# Mutating a nanobody against a Saccharothrix histidine kinase-like protein

How do you grip a surface that mixes greasy rings, charged side chains and exposed backbone? This site on a histidine kinase-like protein from Saccharothrix spans several strands and nearby loops, with tryptophans among arginines, a lysine and a glutamate. A binder has to cover the nonpolar parts without leaving buried polar groups short of partners.

Target sequence: MYSERHPRDPARGHDTVVLVMEDHDCPPGPEVASWLRNRVDGRSDRDALRVGVVVGELLDNAWRHGGPPYVLELTTDAWTGTVTVRVRDHTPRHAARWRLGAGLLIVDGLVEQWGVVSAAANTTVWAKVRFDD

Starting nanobody (VHH): QVQLVESGGGLVQAGGSLRLSCAASGFTGSVWRMEWYRQAPGKEREGVALIYSEGHGTRYADSVKGRFTISRDNAKNTVYLQMNSLKPEDTAVYYCNVEGYNPTEEPENYWGQGTQVTVSA

Computed backbone of the complex, before any changes:
């Protein structure tokens, strides 16, 4: 399953790309890594690694605790020097609140801000990485 | 009920100075990033300056570096743009943009209505 790229806010110069994973077959892996490589090309090795770790931790969390479709969204803002990673899962159940796990502790140490948006049919975890440049 | 109140625009001679203000209110979370953009007639809106919470990071467009200074008062959720050594090419409508943060919501961006700055030769 594949989705088209859609800019979020032309007035700000945002660029948003989306990857949709329709099935709960295997944990997200090589396909996501390949997709991500094409989206962080041109960043320093350190910044690209930080984004990769954040994406990996958020997807692993969504895969272990939620259901498909899983939606990974990257919004890059060149003016602010940031990328926002969003991972949405579709689960009929929700814990009353998110519990900070080992993966989210790693994310917390790498990002400026992160949060969880819970809706009736889905949960989105977002994290904002500010590049060091 | 988020409100952004901009002030400080006007007509000024080249070489002069102006100070813009934008007060943000009505947020239920915190204000993370405050920004100034501008749009000259017939041009695309462009970023001018930004400042993060606690004043730790700023960024400026190349065309204004050394002449403009952004600052913020976190207690008042107010951002300022001190514009010195103004040039006719700085003539534009200046817009305040604010990004709020709440860990249980998506980040949101809010725009002011804009304030006109006109720099005469």
């Amino acid at each position: 399953m594949y989705s088209e790229r859609h800019p979020r806010d032309p007035a700000r110069g945002h660029d948003t790309v989306v990857l949709v994973m329709e099935d709960h077959d295997c944990p997200p892996g090589p396909e996501v890594a390949s997709w991500l490589r094409n989206r962080v090309d041109g960043r320093s090795d350190r910044d690209a690694l930080r984004v990769g770790v954040v994406v990996g931790e958020l997807l692993d969390n969504a895969w272990r605790h939620g259901g498909p479709p899983y939606v990974l969204e990257l919004t890059t803002d060149a003016w602010t020097g940031t990328v926002t990673v969003r991972v949405r899962d579709h689960t009929p159940r929700h814990a009353a609140r998110w519990r900070l796990g080992a993966g989210l502790l790693i994310v917390d140490g790498l990002v400026e801000q992160w949060g969880v948006v819970s809706a009736a049919a889905n949960t989105t975890v977002w994290a904002k990485v500010r590049f060091d440049d | 009920q988020v409100q952004l109140v901009e002030s400080g625009g006007g007509l000024v001679q080249a070489g002069g100075s102006l100070r813009l203000s934008c007060a943000a209110s009505g947020f239920t979370g915190s204000v993370w990033r405050m920004e100034w953009y501008r749009q000259a007639p017939g041009k695309e809106r462009e970023g001018v300056a930004l400042i993060y919470s606690e004043g730790h990071g700023t960024r400026y467009a190349d065309s204004v570096k050394g002449r403009f200074t952004i600052s913020r008062d976190n207690a008042k959720n107010t951002v300022y743009l001190q514009m010195n050594s103004l040039k006719p090419e700085d003539t534009a409508v200046y817009y305040c943009n604010v990004e709020g943060y709440n860990p249980t919501e998506e980040p949101e961006n809010y725009w002011g209505q804009g304030t006109q700055v006109t720099v005469s030769a």

Numbering runs sequentially along each chain, with no antibody scheme. All structures and effects here are model predictions, untested by experiment. Each mutant was built on the running best and compared with it.

## Mutant 1: E106P

E106P was predicted to bind far worse and was dropped. Glu106, in the binder's CDR3, had formed a salt bridge with target Arg86, whereas the mutant had no reliable docked structure. Proline removes the charge and restricts the backbone, and either could have been responsible.

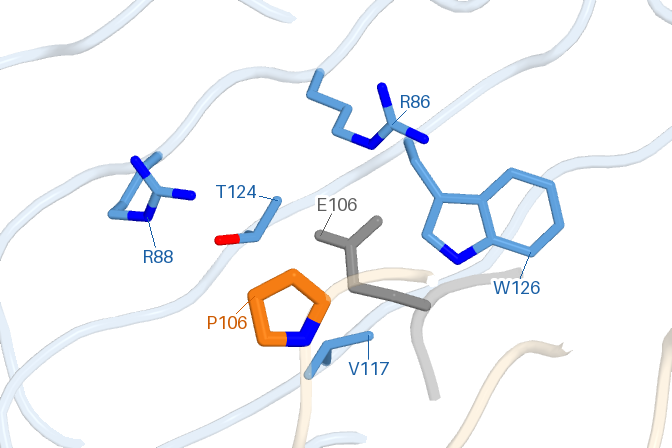
E106P near target Arg86, Val117 and Trp126, with the old side chain gray, the new one orange and target residues blue. These views use one predicted model apiece and draw its polar contacts as dashes; the discussion ignores those that don't recur across predictions.

## Mutant 2: Y101W

With Y101W in CDR3, predicted affinity decreased, so tyrosine stayed. Tyr101 had rested against target Gln113 and Trp126 while hydrogen bonding to the Trp114 backbone. Tryptophan kept the packing but traded that bond for one to Gln113, and binder Asn109 lost touch with target Arg12. The tyrosine hydroxyl probably suited the exposed backbone better.

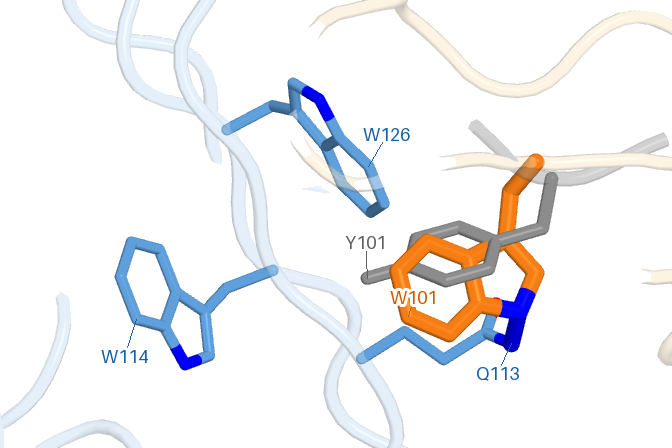
Y101W beside target Gln113, Trp114 and Trp126.

## Mutant 3: V48L, T104Q, E106Q

The combination of V48L, T104Q and E106Q was expected to reduce affinity sharply and was discarded. Framework Val48 had only grazed target Trp79, as CDR3 Thr104 had Val116 and Val117. Neutralizing Glu106 removed the charge paired with target Arg86, a plausible cost, but the placement was too uncertain to show new contacts.

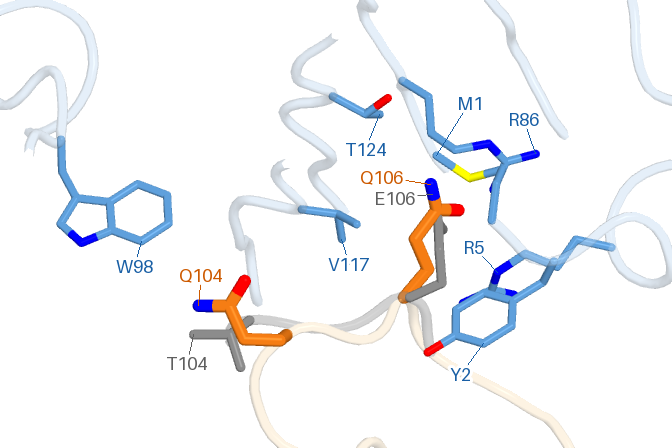
E106Q and T104Q with target residues including Arg86, Trp98 and Val117.

## Mutant 4: G47A, Y52W, N109G

G47A, Y52W and N109G together were far inferior by the score and were not kept. CDR2 Tyr52 had hydrogen bonded to the target's Thr80 backbone and leaned on Arg130. CDR3 Asn109 had touched target Arg12, and framework Gly47 lay at the edge of target Trp79. No dependable complex emerged to show which change mattered.

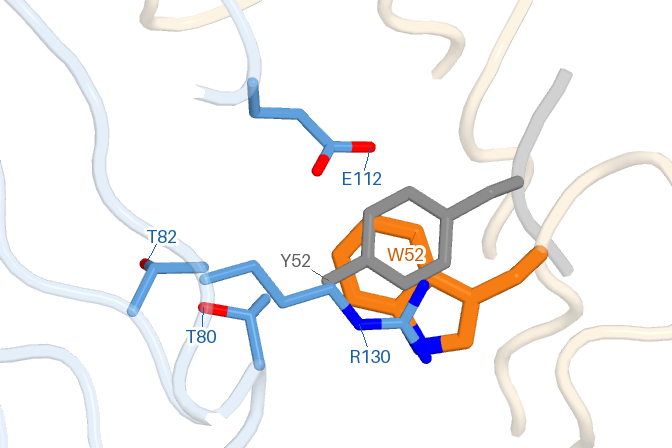
Y52W near target Thr80, Thr82, Glu112 and Arg130.

## Mutant 5: G47S, Y52F, E105W

Combining G47S, Y52F and E105W was predicted to destabilize the complex severely, leaving the running best unchanged. Phenylalanine lacks the hydroxyl that Tyr52 could offer target Thr80. CDR3 Glu105 had bonded to target Trp126 through its backbone, which a bulky indole might have displaced. With no trustworthy pose, both explanations remained guesses.

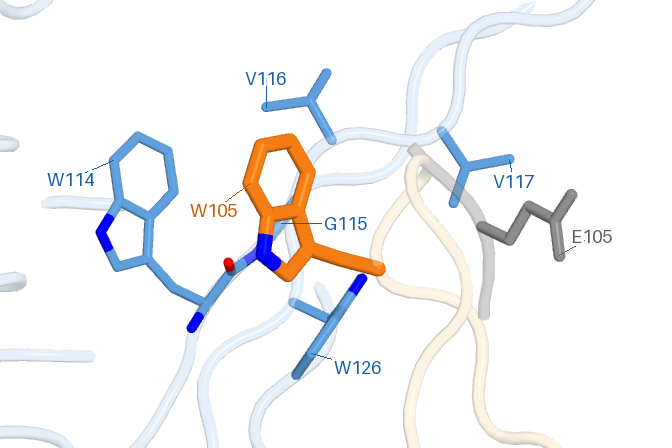
E105W overlaid on the earlier design's pose, near target Trp114, Val116 and Trp126.

## Mutant 6: G47I, V48W, Y52H

Predicted affinity fell steeply with G47I, V48W and Y52H, which were set aside. The binding mode was unresolved. Two much larger neighboring side chains may have crowded the framework near target Trp79, while histidine may have been too short to reproduce the bond from Tyr52 to target Thr80.

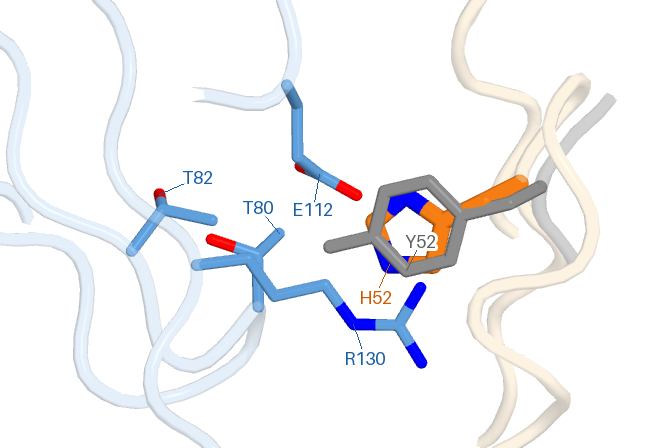
Y52H overlaid on the earlier design's pose, near target Thr80, Glu112 and Arg130.

## Mutant 7: V48G, E99S, T104D, E105A

The mutant carrying V48G, E99S, T104D and E105A was predicted to bind much worse and was rejected. CDR3 Glu99 had paired with target Lys128, a salt bridge serine cannot make. Aspartate also put a charge at a position that had bordered two target valines, and glycine may have loosened the framework. No convincing pose was available to separate these effects.

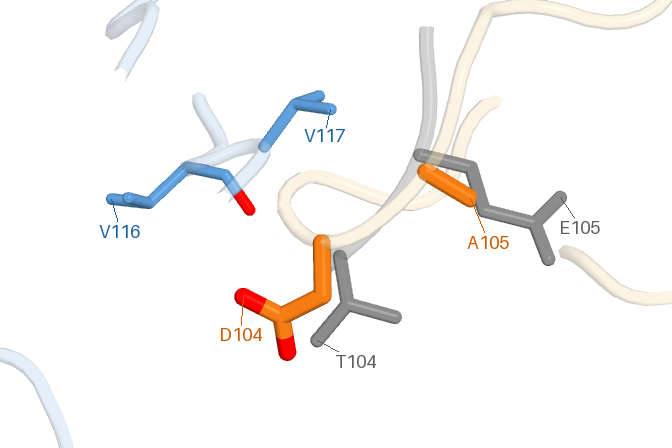
E105A and T104D overlaid on the earlier design's pose, beside target Val116 and Val117.

## Mutant 8: G100V

G100V was expected to enhance affinity and became the running best. Neither residue at this CDR3 position touched the target consistently, so direct contacts did not explain the gain. Valine permits fewer backbone conformations than glycine and may have steadied the loop between binder Glu99 and Tyr101.

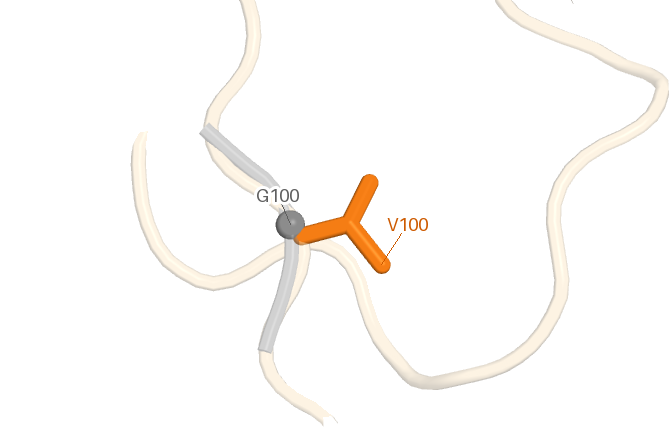
G100V, with no target residue close enough to be drawn.

## Mutant 9: Y52R, V100L, E106P

Y52R, V100L and E106P gave a large decrease in predicted affinity and were not adopted. Arg52 kept tyrosine's packing on target Arg130, despite their like charges, and added a bond to the Thr80 backbone and a salt bridge with Glu112. Leu100 made no steady contact. Pro106 touched target Val117 instead of pairing with Arg86, and binder Glu35 lost a hydrogen bond to target Trp79. Given mutant 1, proline was the likeliest culprit.

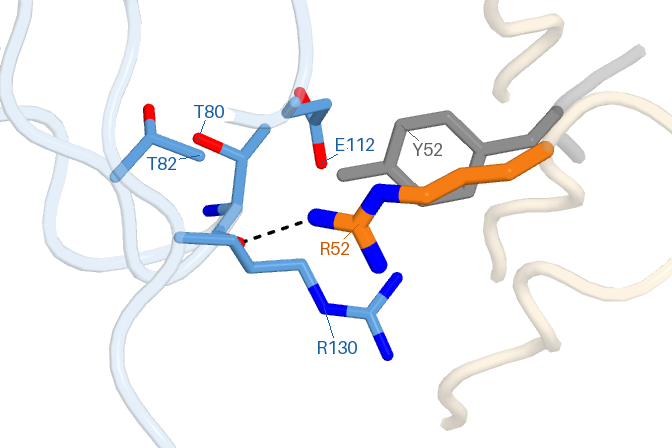
Y52R among target Thr80, Thr82, Glu112 and Arg130.

## Mutant 10: Y52R, P103F, E108Y

Y52R, P103F and E108Y left predicted affinity about the same, so the running best stood. Arg52 again reached target Thr80 and Glu112. In CDR3, Phe103 preserved proline's backbone bond to target Val116 and spread its ring over Trp114, Gly115 and Val116. Tyr108 touched target Arg5, where glutamate had lacked a steady partner. More contacts did not add up to a net gain.

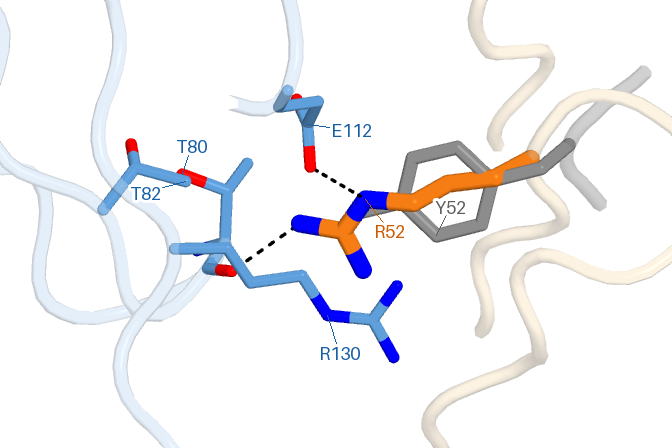
Y52R shown with target Thr80, Glu112 and Arg130.

## Mutant 11: G47W, A49V, Y101I, E106D

G47W, A49V, Y101I and E106D were predicted to destabilize the complex greatly and were discarded. The nanobody docked differently: Trp47 met target His94 and Ala95, while Ile101 left the Gln113 and Trp126 patch for Pro69 and His90. Framework position 49 no longer brushed target Trp79, and the shorter Asp106 made no bridge to target Arg86. These new contacts apparently substituted poorly for the old ones.

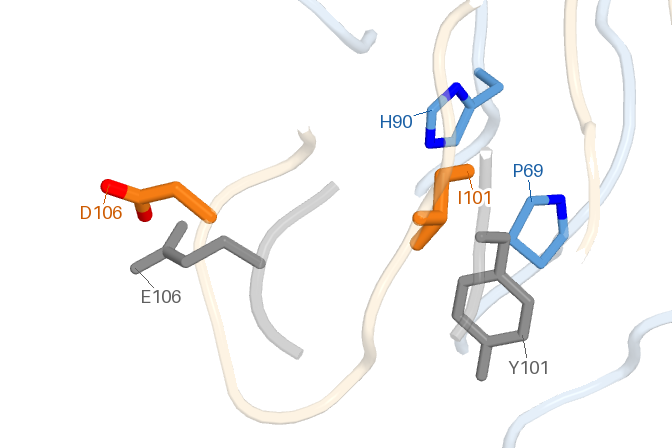
Y101I and E106D with target Pro69 and His90, the old binder overlaid on the new pose.

## Mutant 12: Y52R, N97S, P103F

Y52R, N97S and P103F scored roughly level with the running best and were not carried forward. Arg52 and Phe103 made much the same contacts as in mutant 10, while CDR3 Ser97 gave up asparagine's hydrogen bond to target Arg12. Either that bond was worth little or the other mutations offset its loss.

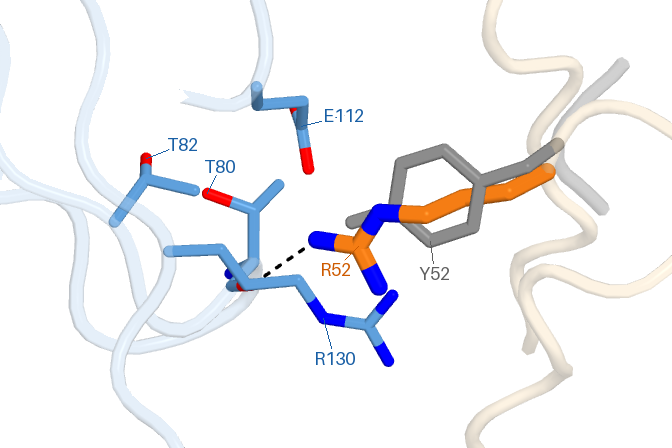
Y52R next to target Thr80, Thr82, Glu112 and Arg130.

## Mutant 13: G47L, Y52R, T104L

With G47L, Y52R and T104L, the nanobody was predicted to bind far worse, and the set was dropped. It could not be placed reliably. Arg52 had been accommodated in other mutants, so suspicion fell on the leucines, which added bulk where the binder had only skimmed target Trp79, Val116 and Val117.

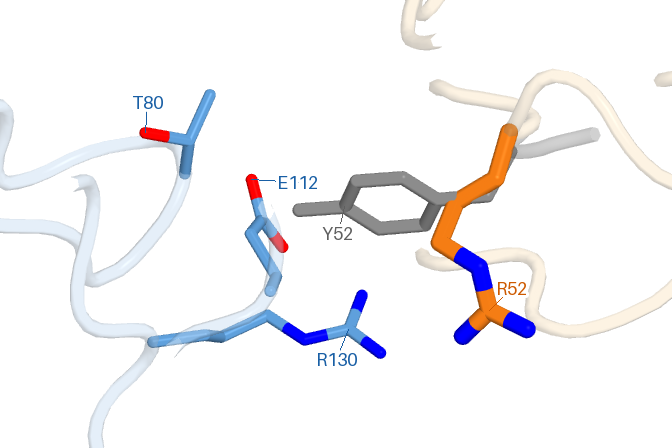
Y52R overlaid on the earlier design's pose, near target Thr80, Glu112 and Arg130.

## Mutant 14: N97S, N102K, P103F, E108Y

Predicted affinity increased with N97S, N102K, P103F and E108Y, and this became the running best. Phe103 again covered target Trp114 through Val116 and kept its backbone bond. CDR3 Lys102, like the asparagine before it, only brushed target Trp126, and Ser97 and Tyr108 had no steady contacts.

Elsewhere, binder Arg59 gained a salt bridge to target Asp133. Binder positions 35, 37 and 97 all lost polar contacts with target Arg12, and Glu35 also lost its bond to target Trp79. The phenylalanine packing may have helped, but no mutant isolated it.

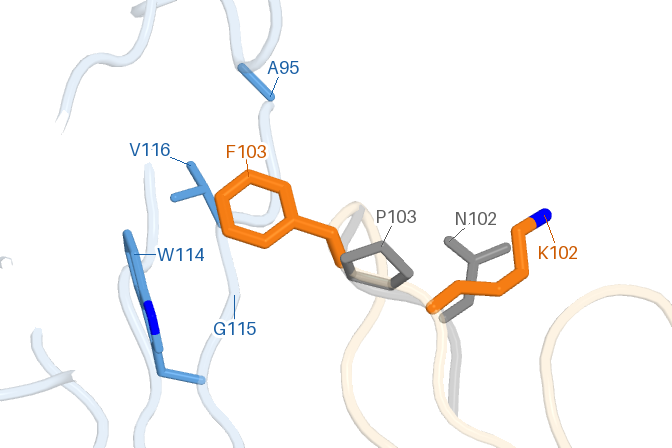
P103F and N102K with target Ala95, Trp114, Gly115 and Val116.

## Mutant 15: Y52R, V100T, E105Q

Y52R, V100T and E105Q proved superior by the score and were carried forward as the running best. Tyr52 had been hydrogen bonded to target Arg130; arginine kept the packing there and instead bonded to the Thr80 backbone and paired with Glu112. Thr100, branched like valine, still had no steady contact, and Gln105 retained the backbone bond to target Trp126. Binder Arg59 swapped target Asp133 for the Ala78 backbone. Arginine's reach may have helped, though earlier combinations containing it had brought no gain.

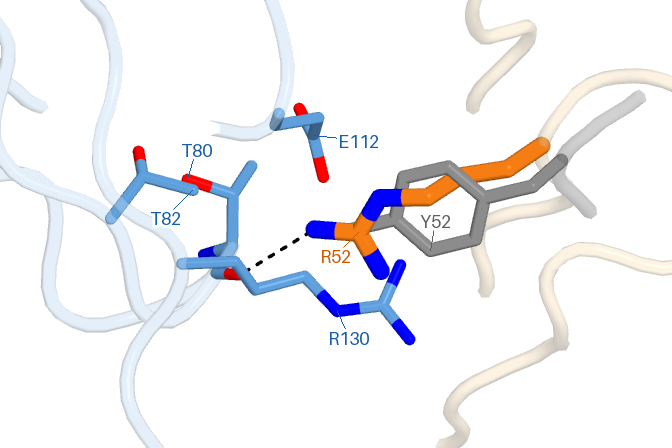
Y52R with target Thr80, Thr82, Glu112 and Arg130.

## Mutant 16: G47D, F103W, P107I

G47D, F103W and P107I were expected to reduce affinity substantially and were not kept. No credible pose was found. Aspartate introduced charge near target Trp79, tryptophan enlarged the ring lying over target Trp114 to Val116, and isoleucine replaced a rigid CDR3 proline that had packed on target Trp126. Any of these could have disturbed the fit.

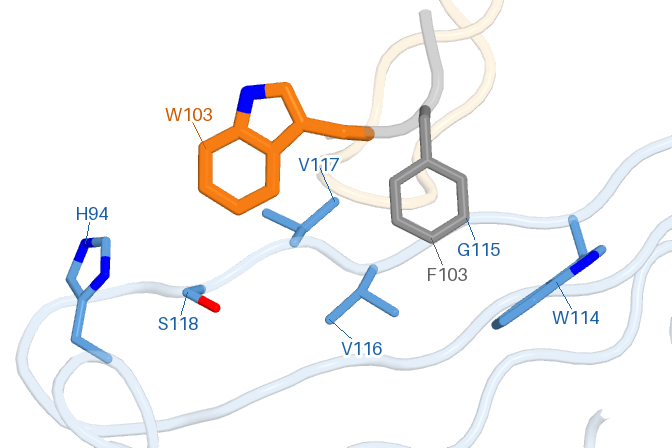
F103W overlaid on the earlier design's pose, near target Trp114, Gly115 and Val116.

## What this target wants from a binder

Mutant 15 was the best overall, with a confidently modelled interface and far better predicted binding than the start. It carried Y52R, N97S, G100T, N102K, P103F, E105Q and E108Y.

Final sequence: QVQLVESGGGLVQAGGSLRLSCAASGFTGSVWRMEWYRQAPGKEREGVALIRSEGHGTRYADSVKGRFTISRDNAKNTVYLQMNSLKPEDTAVYYCSVETYKFTQEPYNYWGQGTQVTVSA

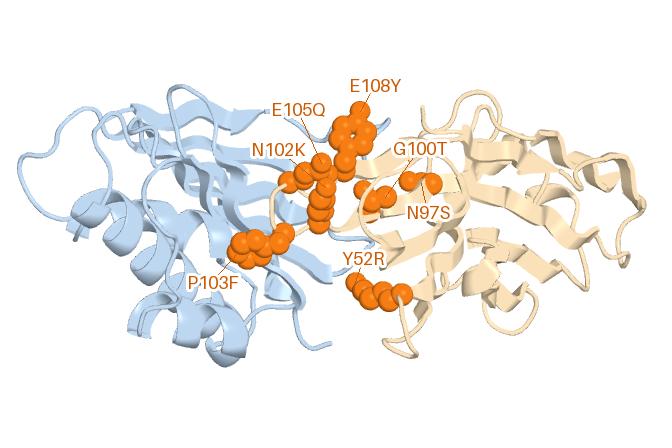
The final complex, with the target pale blue, the binder pale orange and side chains that differ from the start as orange spheres.

The predictions favor a CDR3 that combines packing with backbone hydrogen bonds. Binder Tyr101 packed on target Gln113 and Trp126 and bonded to the Trp114 backbone, Phe103 covered Trp114 to Val116, and Pro107 rested on Trp126. Positions 103 and 105 bonded through their own backbones, which may explain why they tolerated new side chains. Position 100 favored a small branched residue over glycine, perhaps for loop shape.

The favored charges were binder Glu106 facing target Arg86 and Glu99 facing Lys128, with Arg52 a workable partner for target Glu112. Binder Trp32 lay against target Glu112 and Gln113, while Tyr37, Leu50 and Arg59 surrounded target Trp79. Contacts with target Arg12 appeared dispensable.

The predictions argue most directly against proline at binder position 106 and tryptophan at 101. Every mutant altering Gly47, Val48 or Thr104 also fared far worse, though always with other mutations present, so these lightly touching residues seem safest left alone.